Designing a minibinder against immunity protein Imm1

The target is immunity protein Imm1 from Micromonosporaceae.

Target sequence: MSYIVSWDGPSAEEPDRGNEVPVSTAQELDLVLDRVNAQAAAENLPYAVQIHQPGRHGAIMIGIGHPERSFVDWLDRSQPHGSGNRYATDPDLPPVSEAIAFDFYGDWTEMPPERTRISPERAREAAREYLHTGQQPSLAWVAG

Starting binder sequence: MYTKEEALDRADRAIEFYADLAEIGGVDLDLEEVRKDFKELKRLLKRLGVALVYIGYVMHELRRLVKKARR

Folding the sequences together gives this model.
Amino acid sequence: MSYIVSWDGPSAEEPDRGNEVPVSTAQELDLVLDRVNAQAAAENLPYAVQIHQPGRHGAIMIGIGHPERSFVDWLDRSQPHGSGNRYATDPDLPPVSEAIAFDFYGDWTEMPPERTRISPERAREAAREYLHTGQQPSLAWVAG
Amino acid sequence: MYTKEEALDRADRAIEFYADLAEIGGVDLDLEEVRKDFKELKRLLKRLGVALVYIGYVMHELRRLVKKARR
């Protein structure tokens, strides 16, 4: 049961190269996410990180690298036009005052404050839950 | 000219196209033209009010698949 972690980390030699790293355990996942977090700190640039299983329709995308806020998107690739996609929100975490930008595999995207109502710790917990179960994590989901 | 549904279909088909190329690998792609196409698609999806979750996924996935298709 192997998961692929993908993000657009820096490659000084080839700007069109990205990262795809296989992981099988929560410890391997956390090591990779620690690497992304260190890279984001060095670049002052948080990343969107996709985690998926080859051949499966579900995937999770999380924000890594901002010290206070993240996001969690659930992707259901079996549904047309992204109709099965959701984003997570923590009702106890208020929206930030300014949009936070994340690197979506080289595409710089500002996430509106409602989308970053998730702590980095909760996002990583969701990723570990996905790795353990192969299914959508237990969060408060919004269509979206 | 483009409806929201047509733009969404275009995004889904683009992902399928590049996924097929990624399975082949070693594909010689004109990266400048690809970047222009993806930028135009993003603008179209945003203009038509497509959900940000989908736009983010589409951009992330298209760029990932293009890089995979090249090597």

All structures and outcomes here are computed, and none has been checked by experiment.

1. What does alanine in place of Val53, in the binder's third helix, do to the starting design? Prediction: it impairs binding. Valine rests against target Asp73, Asn85, Tyr87 and Gly144, whereas alanine only grazes the surface, and the binder shifts. The site probably needs more bulk than one methyl group supplies.

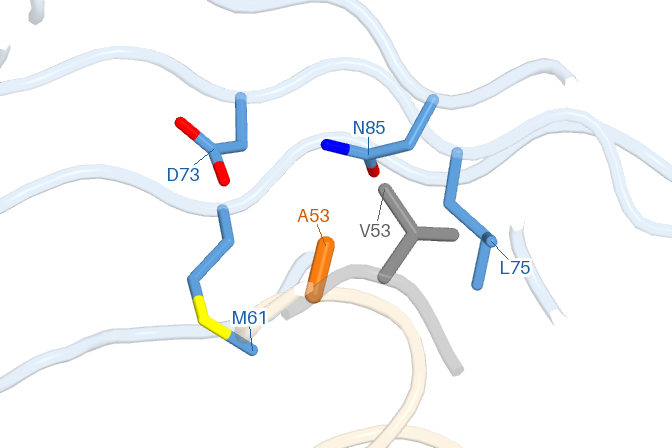
Alanine (orange) in place of Val53 (gray, old binder overlaid on the new pose), with target Met61, Asp73, Leu75 and Asn85 in blue. Here and below, any dashes link polar atoms that lie close in one sampled model; some don't hold up in repeat predictions, and the text doesn't count them.

2. How does aspartate in place of Glu5, in the first helix, fare? Prediction: binding is impaired. Glutamate lies against target His81, and aspartate, with the same charge but one carbon fewer, hardly reaches it. Binder Arg70 also loses its salt bridge to target Asp16, so the cost may not be purely local.

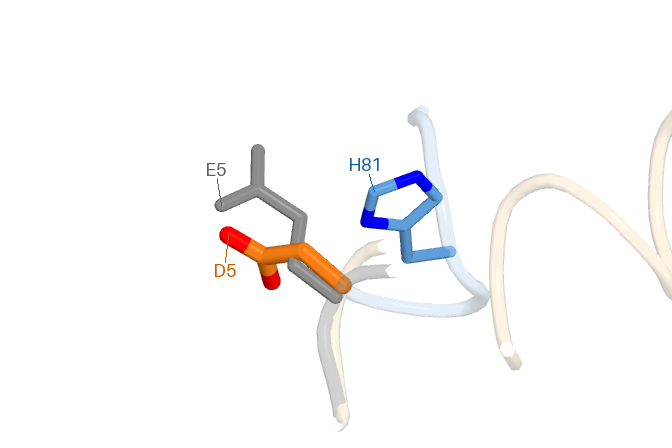
Aspartate in place of Glu5, with target His81.

3. What about tryptophan in place of Arg63, in the third helix? Prediction: this greatly impairs binding. Arginine lies along target Tyr105, Gly106 and Asp107. Tryptophan keeps Tyr105 but turns to target Ser6 and Gly18 and hydrogen-bonds to Asp8. The binder moves, suggesting that the large ring does not fit the original arrangement.

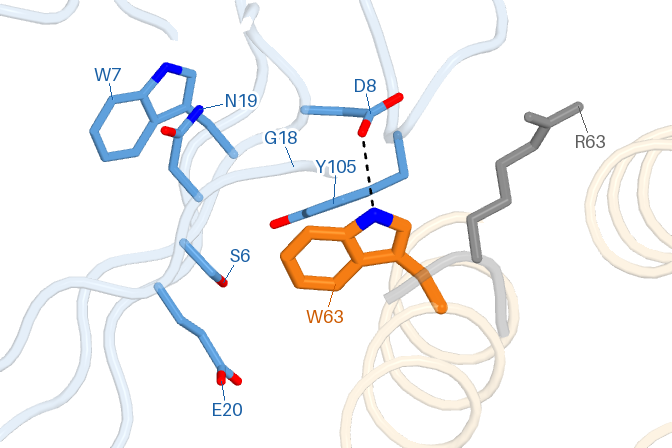
Tryptophan in place of Arg63, with target Ser6, Asp8, Gly18 and Tyr105.

4. What follows from phenylalanine in place of Leu52, at the start of the third helix? Prediction: the replacement impairs binding. Leucine touches target Met111 and Pro112, while phenylalanine meets Phe104, Thr109 and Met111. The binder repositions and its Asp9 loses a hydrogen bond to target His81, perhaps the price of accommodating the ring.

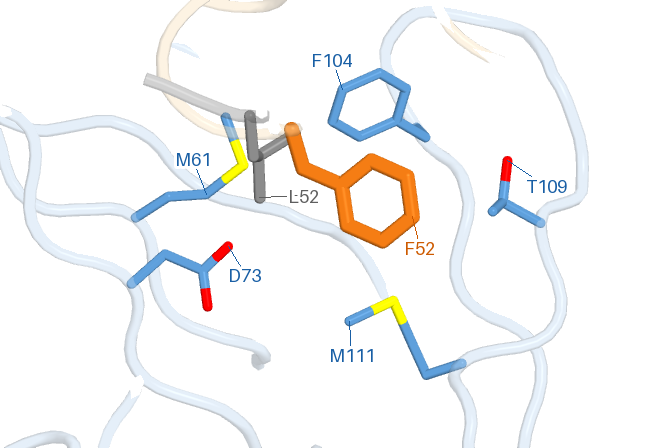
Phenylalanine in place of Leu52, old binder overlaid on the new pose, with target Phe104, Thr109 and Met111.

5. Does arginine in place of Lys68, late in the third helix, matter? Prediction: it does, impairing binding. Lysine forms a salt bridge with target Glu20, but arginine finds no lasting partner and the binder shifts. Positive charge alone is apparently not enough.

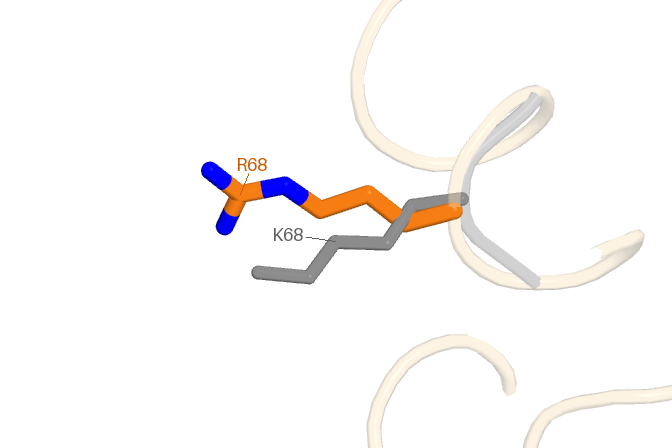
Arginine in place of Lys68, with the old binder overlaid on the new pose.

6. Back in the first helix, what does glutamine in place of Glu5 do? Prediction: binding is severely impaired. Glutamine hydrogen-bonds to target His81, where glutamate simply rests. However, binder Asp12 and Lys67 lose hydrogen bonds to the target backbone, and the bridge from binder Arg70 to target Asp16 breaks. Taken with the aspartate variant, this suggests that both length and charge count.

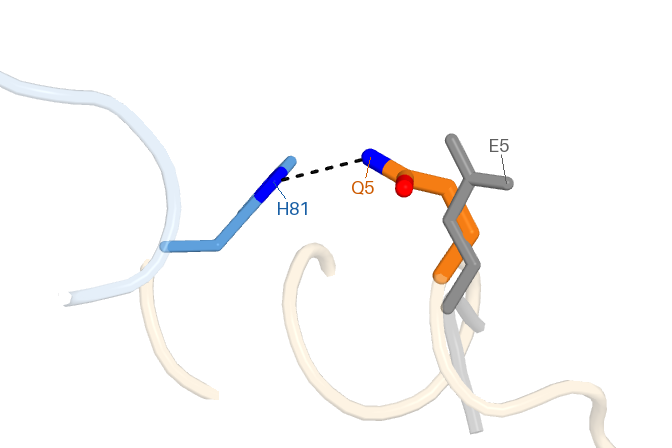
Glutamine in place of Glu5, with target His81.

7. And arginine in place of Lys67, in the third helix? Prediction: this variant impairs binding. Lysine pairs with target Asp8 and hydrogen-bonds to the backbone of Arg17. Arginine gives up both interactions and hydrogen-bonds to target Tyr105, seemingly a poor exchange.

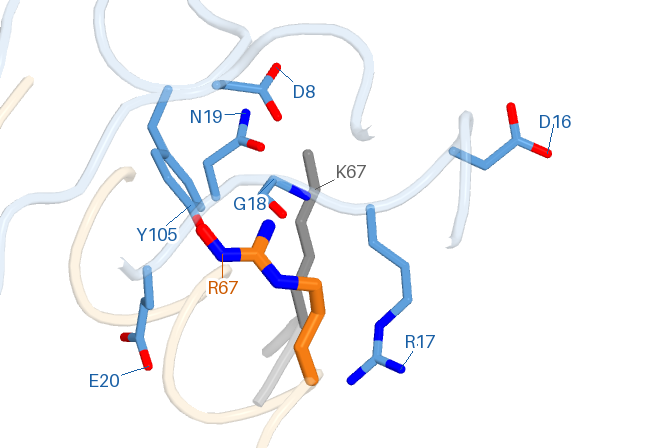
Arginine in place of Lys67, with target Asp8, Arg17, Gly18 and Tyr105.

8. What happens with phenylalanine in place of Tyr57, in the same helix? Prediction: removing the hydroxyl impairs binding. Both rings lean on target Leu75 and Arg77, so the local contacts do not explain the result, although the binder settles differently.

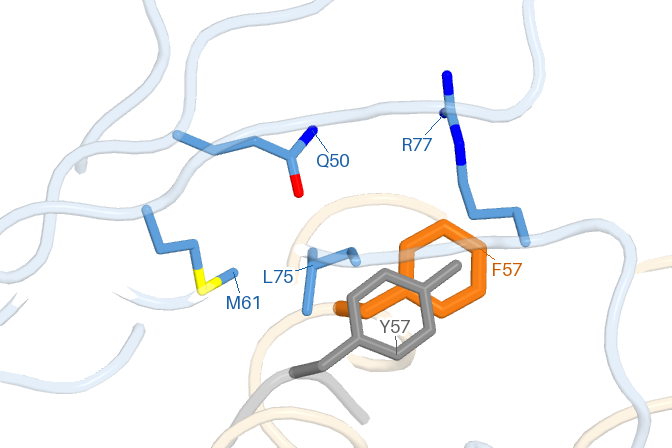
Phenylalanine in place of Tyr57, with target Leu75 and Arg77.

9. How about phenylalanine in place of His60, midway along the third helix? Prediction: it improves binding. Histidine sits among target Ser6, Ala48, Met61, Phe104 and Tyr105, hydrogen-bonding to Gln50 and the Ala48 backbone. Phenylalanine touches all these residues without the hydrogen bonds. A nonpolar ring plausibly suits this largely hydrophobic pocket better. This variant succeeds the starting sequence as the working design.

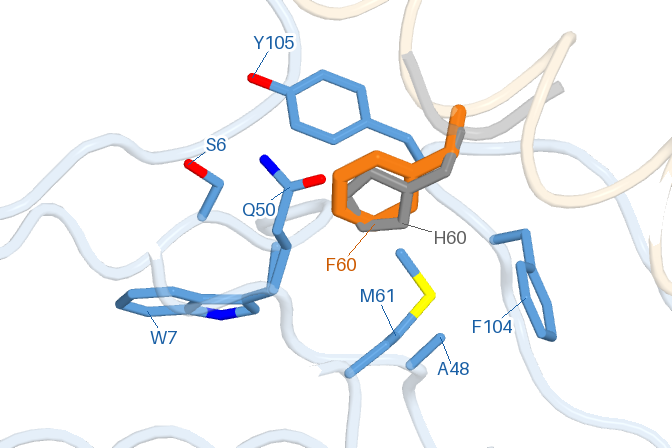
Phenylalanine in place of His60, with target Ser6, Ala48, Gln50, Met61, Phe104 and Tyr105.

10. What does glutamate in place of Leu52 do to this working design? Prediction: binding improves. Leucine now only brushes target Thr109, and glutamate lightly touches Arg115 and Gly144. Attraction to the positive arginine may help, though no salt bridge appears. Next door, binder Val53 trades target Met111 and Pro112 for Asp73 and Asn85. The working design now carries Glu52 and Phe60.

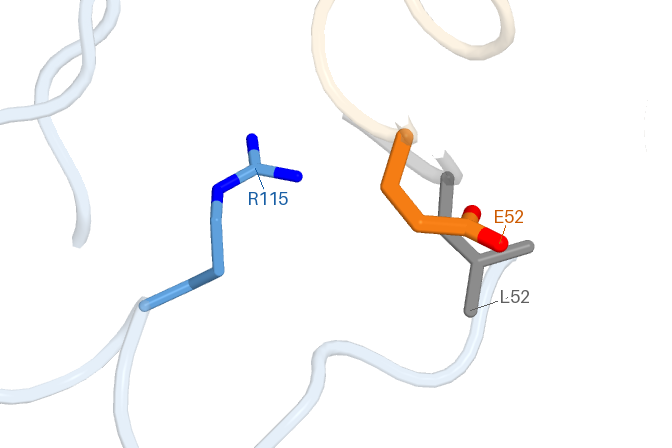
Glutamate in place of Leu52, with target Arg115.

11. With Glu52 present, what comes of histidine in place of Phe60? Prediction: the reversal sharply impairs binding. Histidine keeps target Gln50, Met61, Phe104 and Tyr105 but loses Ser6 and Ala48, and its earlier hydrogen bonds do not return. This supports the idea that the pocket prefers a nonpolar ring.

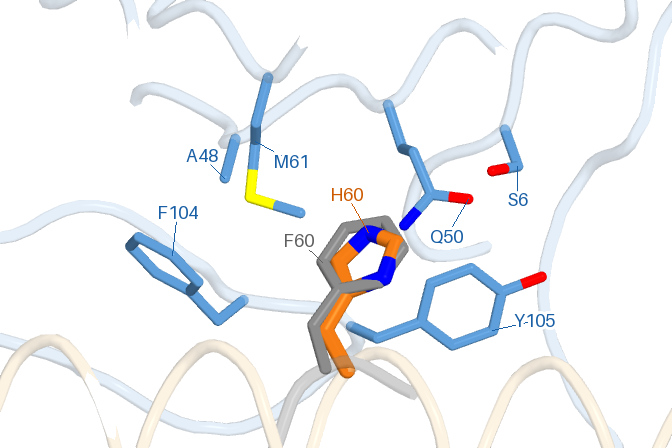
Histidine in place of Phe60, with target Gln50, Met61, Phe104 and Tyr105.

12. What is the effect of alanine in place of Arg63? Prediction: binding is essentially unchanged. Alanine retains target Tyr105 and releases Gly106 and Asp107, so those contacts look dispensable. The position seems to tolerate a small side chain far better than a bulky ring. The working design keeps arginine.

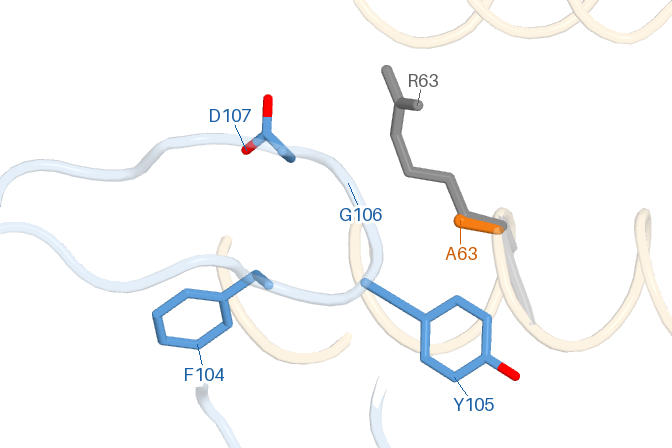
Alanine in place of Arg63, with target Tyr105, Gly106 and Asp107.

13. One residue along, how does leucine in place of Arg64 fare? Prediction: binding stays about the same. Leucine preserves the contact with target Tyr105 but cannot form arginine's salt bridge to Glu20. Binder Lys68 gains contact with that glutamate, which may compensate. The replacement is not carried forward.

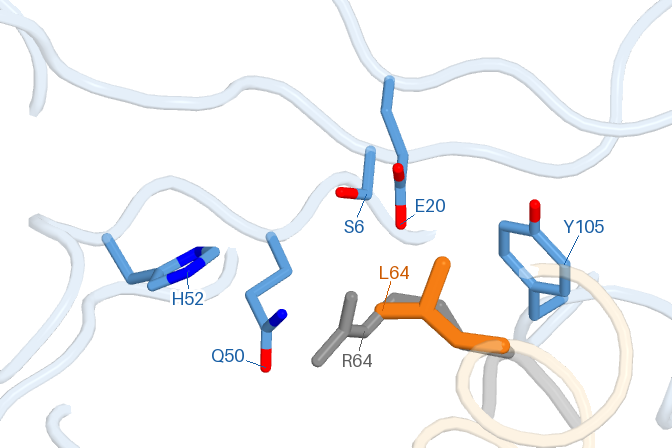
Leucine in place of Arg64, with target Glu20 and Tyr105.

14. What does the pocket make of asparagine in place of Phe60? Prediction: binding is greatly impaired. Asparagine hydrogen-bonds to target Ser6 and Gln50 and still touches Tyr105, but leaves Ala48, Met61 and Phe104, and the binder moves. Polar bonds apparently cannot make up for the lost hydrophobic surface.

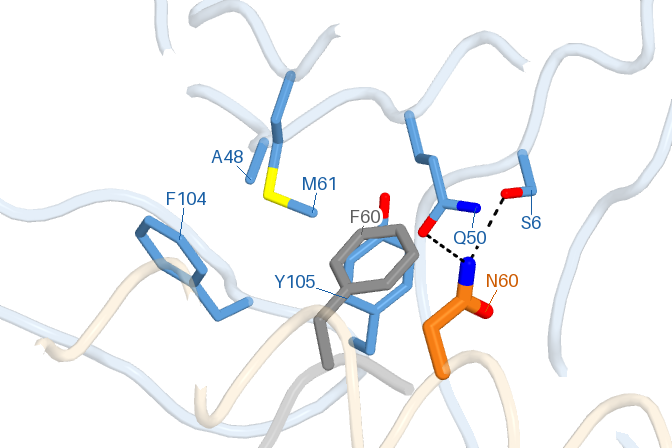
Asparagine in place of Phe60, with target Ser6, Gln50, Met61, Phe104 and Tyr105.

15. What about aspartate in place of Lys68? Prediction: reversing the charge impairs binding. The salt bridge to target Glu20 gives way to two neighboring negative charges, which probably repel. Binder Val53 also leaves target Asp73, Asn85 and Tyr87. As with arginine here, losing the bridge is a likely cost.

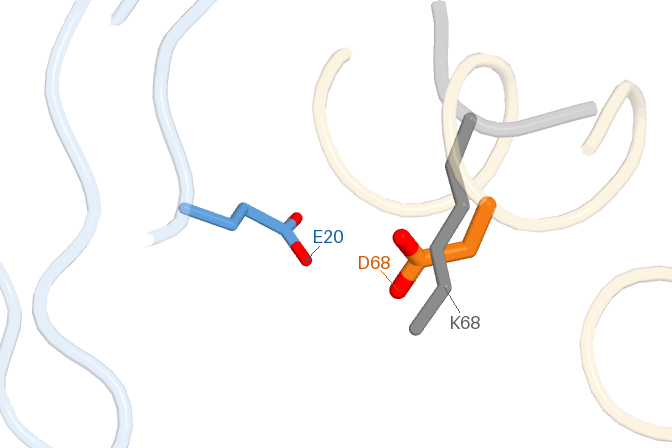
Aspartate in place of Lys68, with target Glu20.

16. In the second helix, what does glutamate in place of Lys39 do? Prediction: it leaves binding much as it is. Lysine has no stable contact with the target, while glutamate comes near the like-charged target Asp107, perhaps too peripherally to matter. The working design retains lysine.

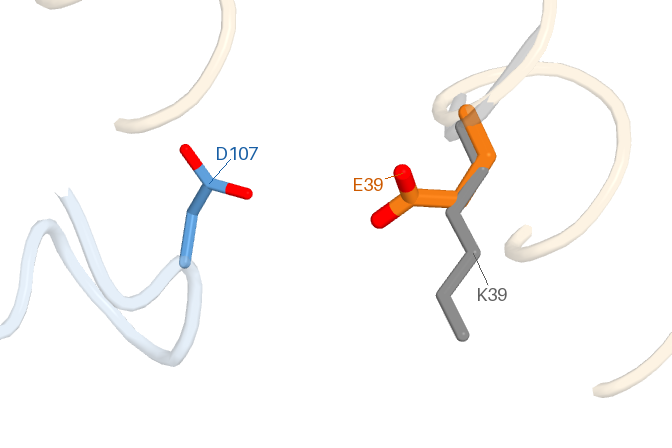
Glutamate in place of Lys39, with target Asp107.

The best design overall has glutamate in place of Leu52 and phenylalanine in place of His60. Together they are predicted to improve binding greatly over the start, and the interface is modelled with confidence.

Final binder sequence: MYTKEEALDRADRAIEFYADLAEIGGVDLDLEEVRKDFKELKRLLKRLGVAEVYIGYVMFELRRLVKKARR

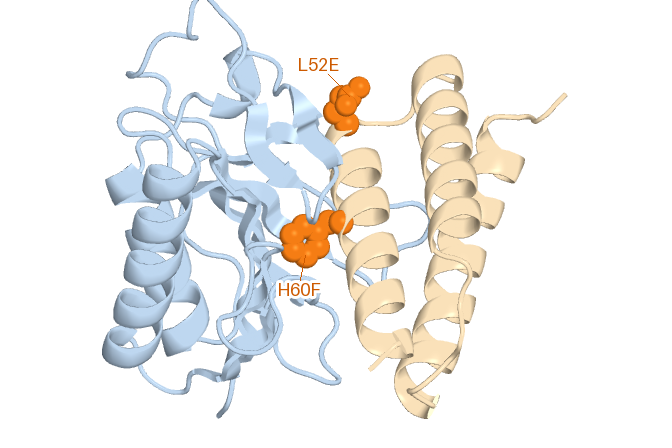
The final complex, with the target pale blue, the binder pale orange, and binder Glu52 and Phe60 as orange spheres.

What, then, does Imm1 want from a binder? The predictions favor an interface carried mainly by the third helix, with a nonpolar ring at position 60 filling the pocket around target Ala48, Met61, Phe104 and Tyr105. They prefer glutamate at binder position 52, near target Arg115, along with valine at 53 and tyrosine at 57. Lysines at 67 and 68 pair with target Asp8 and Glu20. In the first helix, which meets target His81, glutamate is favored at position 5, although it makes no clear contact in the final complex.

Binder Arg63 can give way to alanine, or Arg64 to leucine, with little predicted effect. The predictions argue most strongly against histidine or asparagine at 60, tryptophan at 63 and glutamine at 5, and also against phenylalanine at 52, alanine at 53 and aspartate at 68. Even conservative replacements call for care, since arginine at 67 or 68, aspartate at 5 and phenylalanine at 57 are each predicted to impair binding.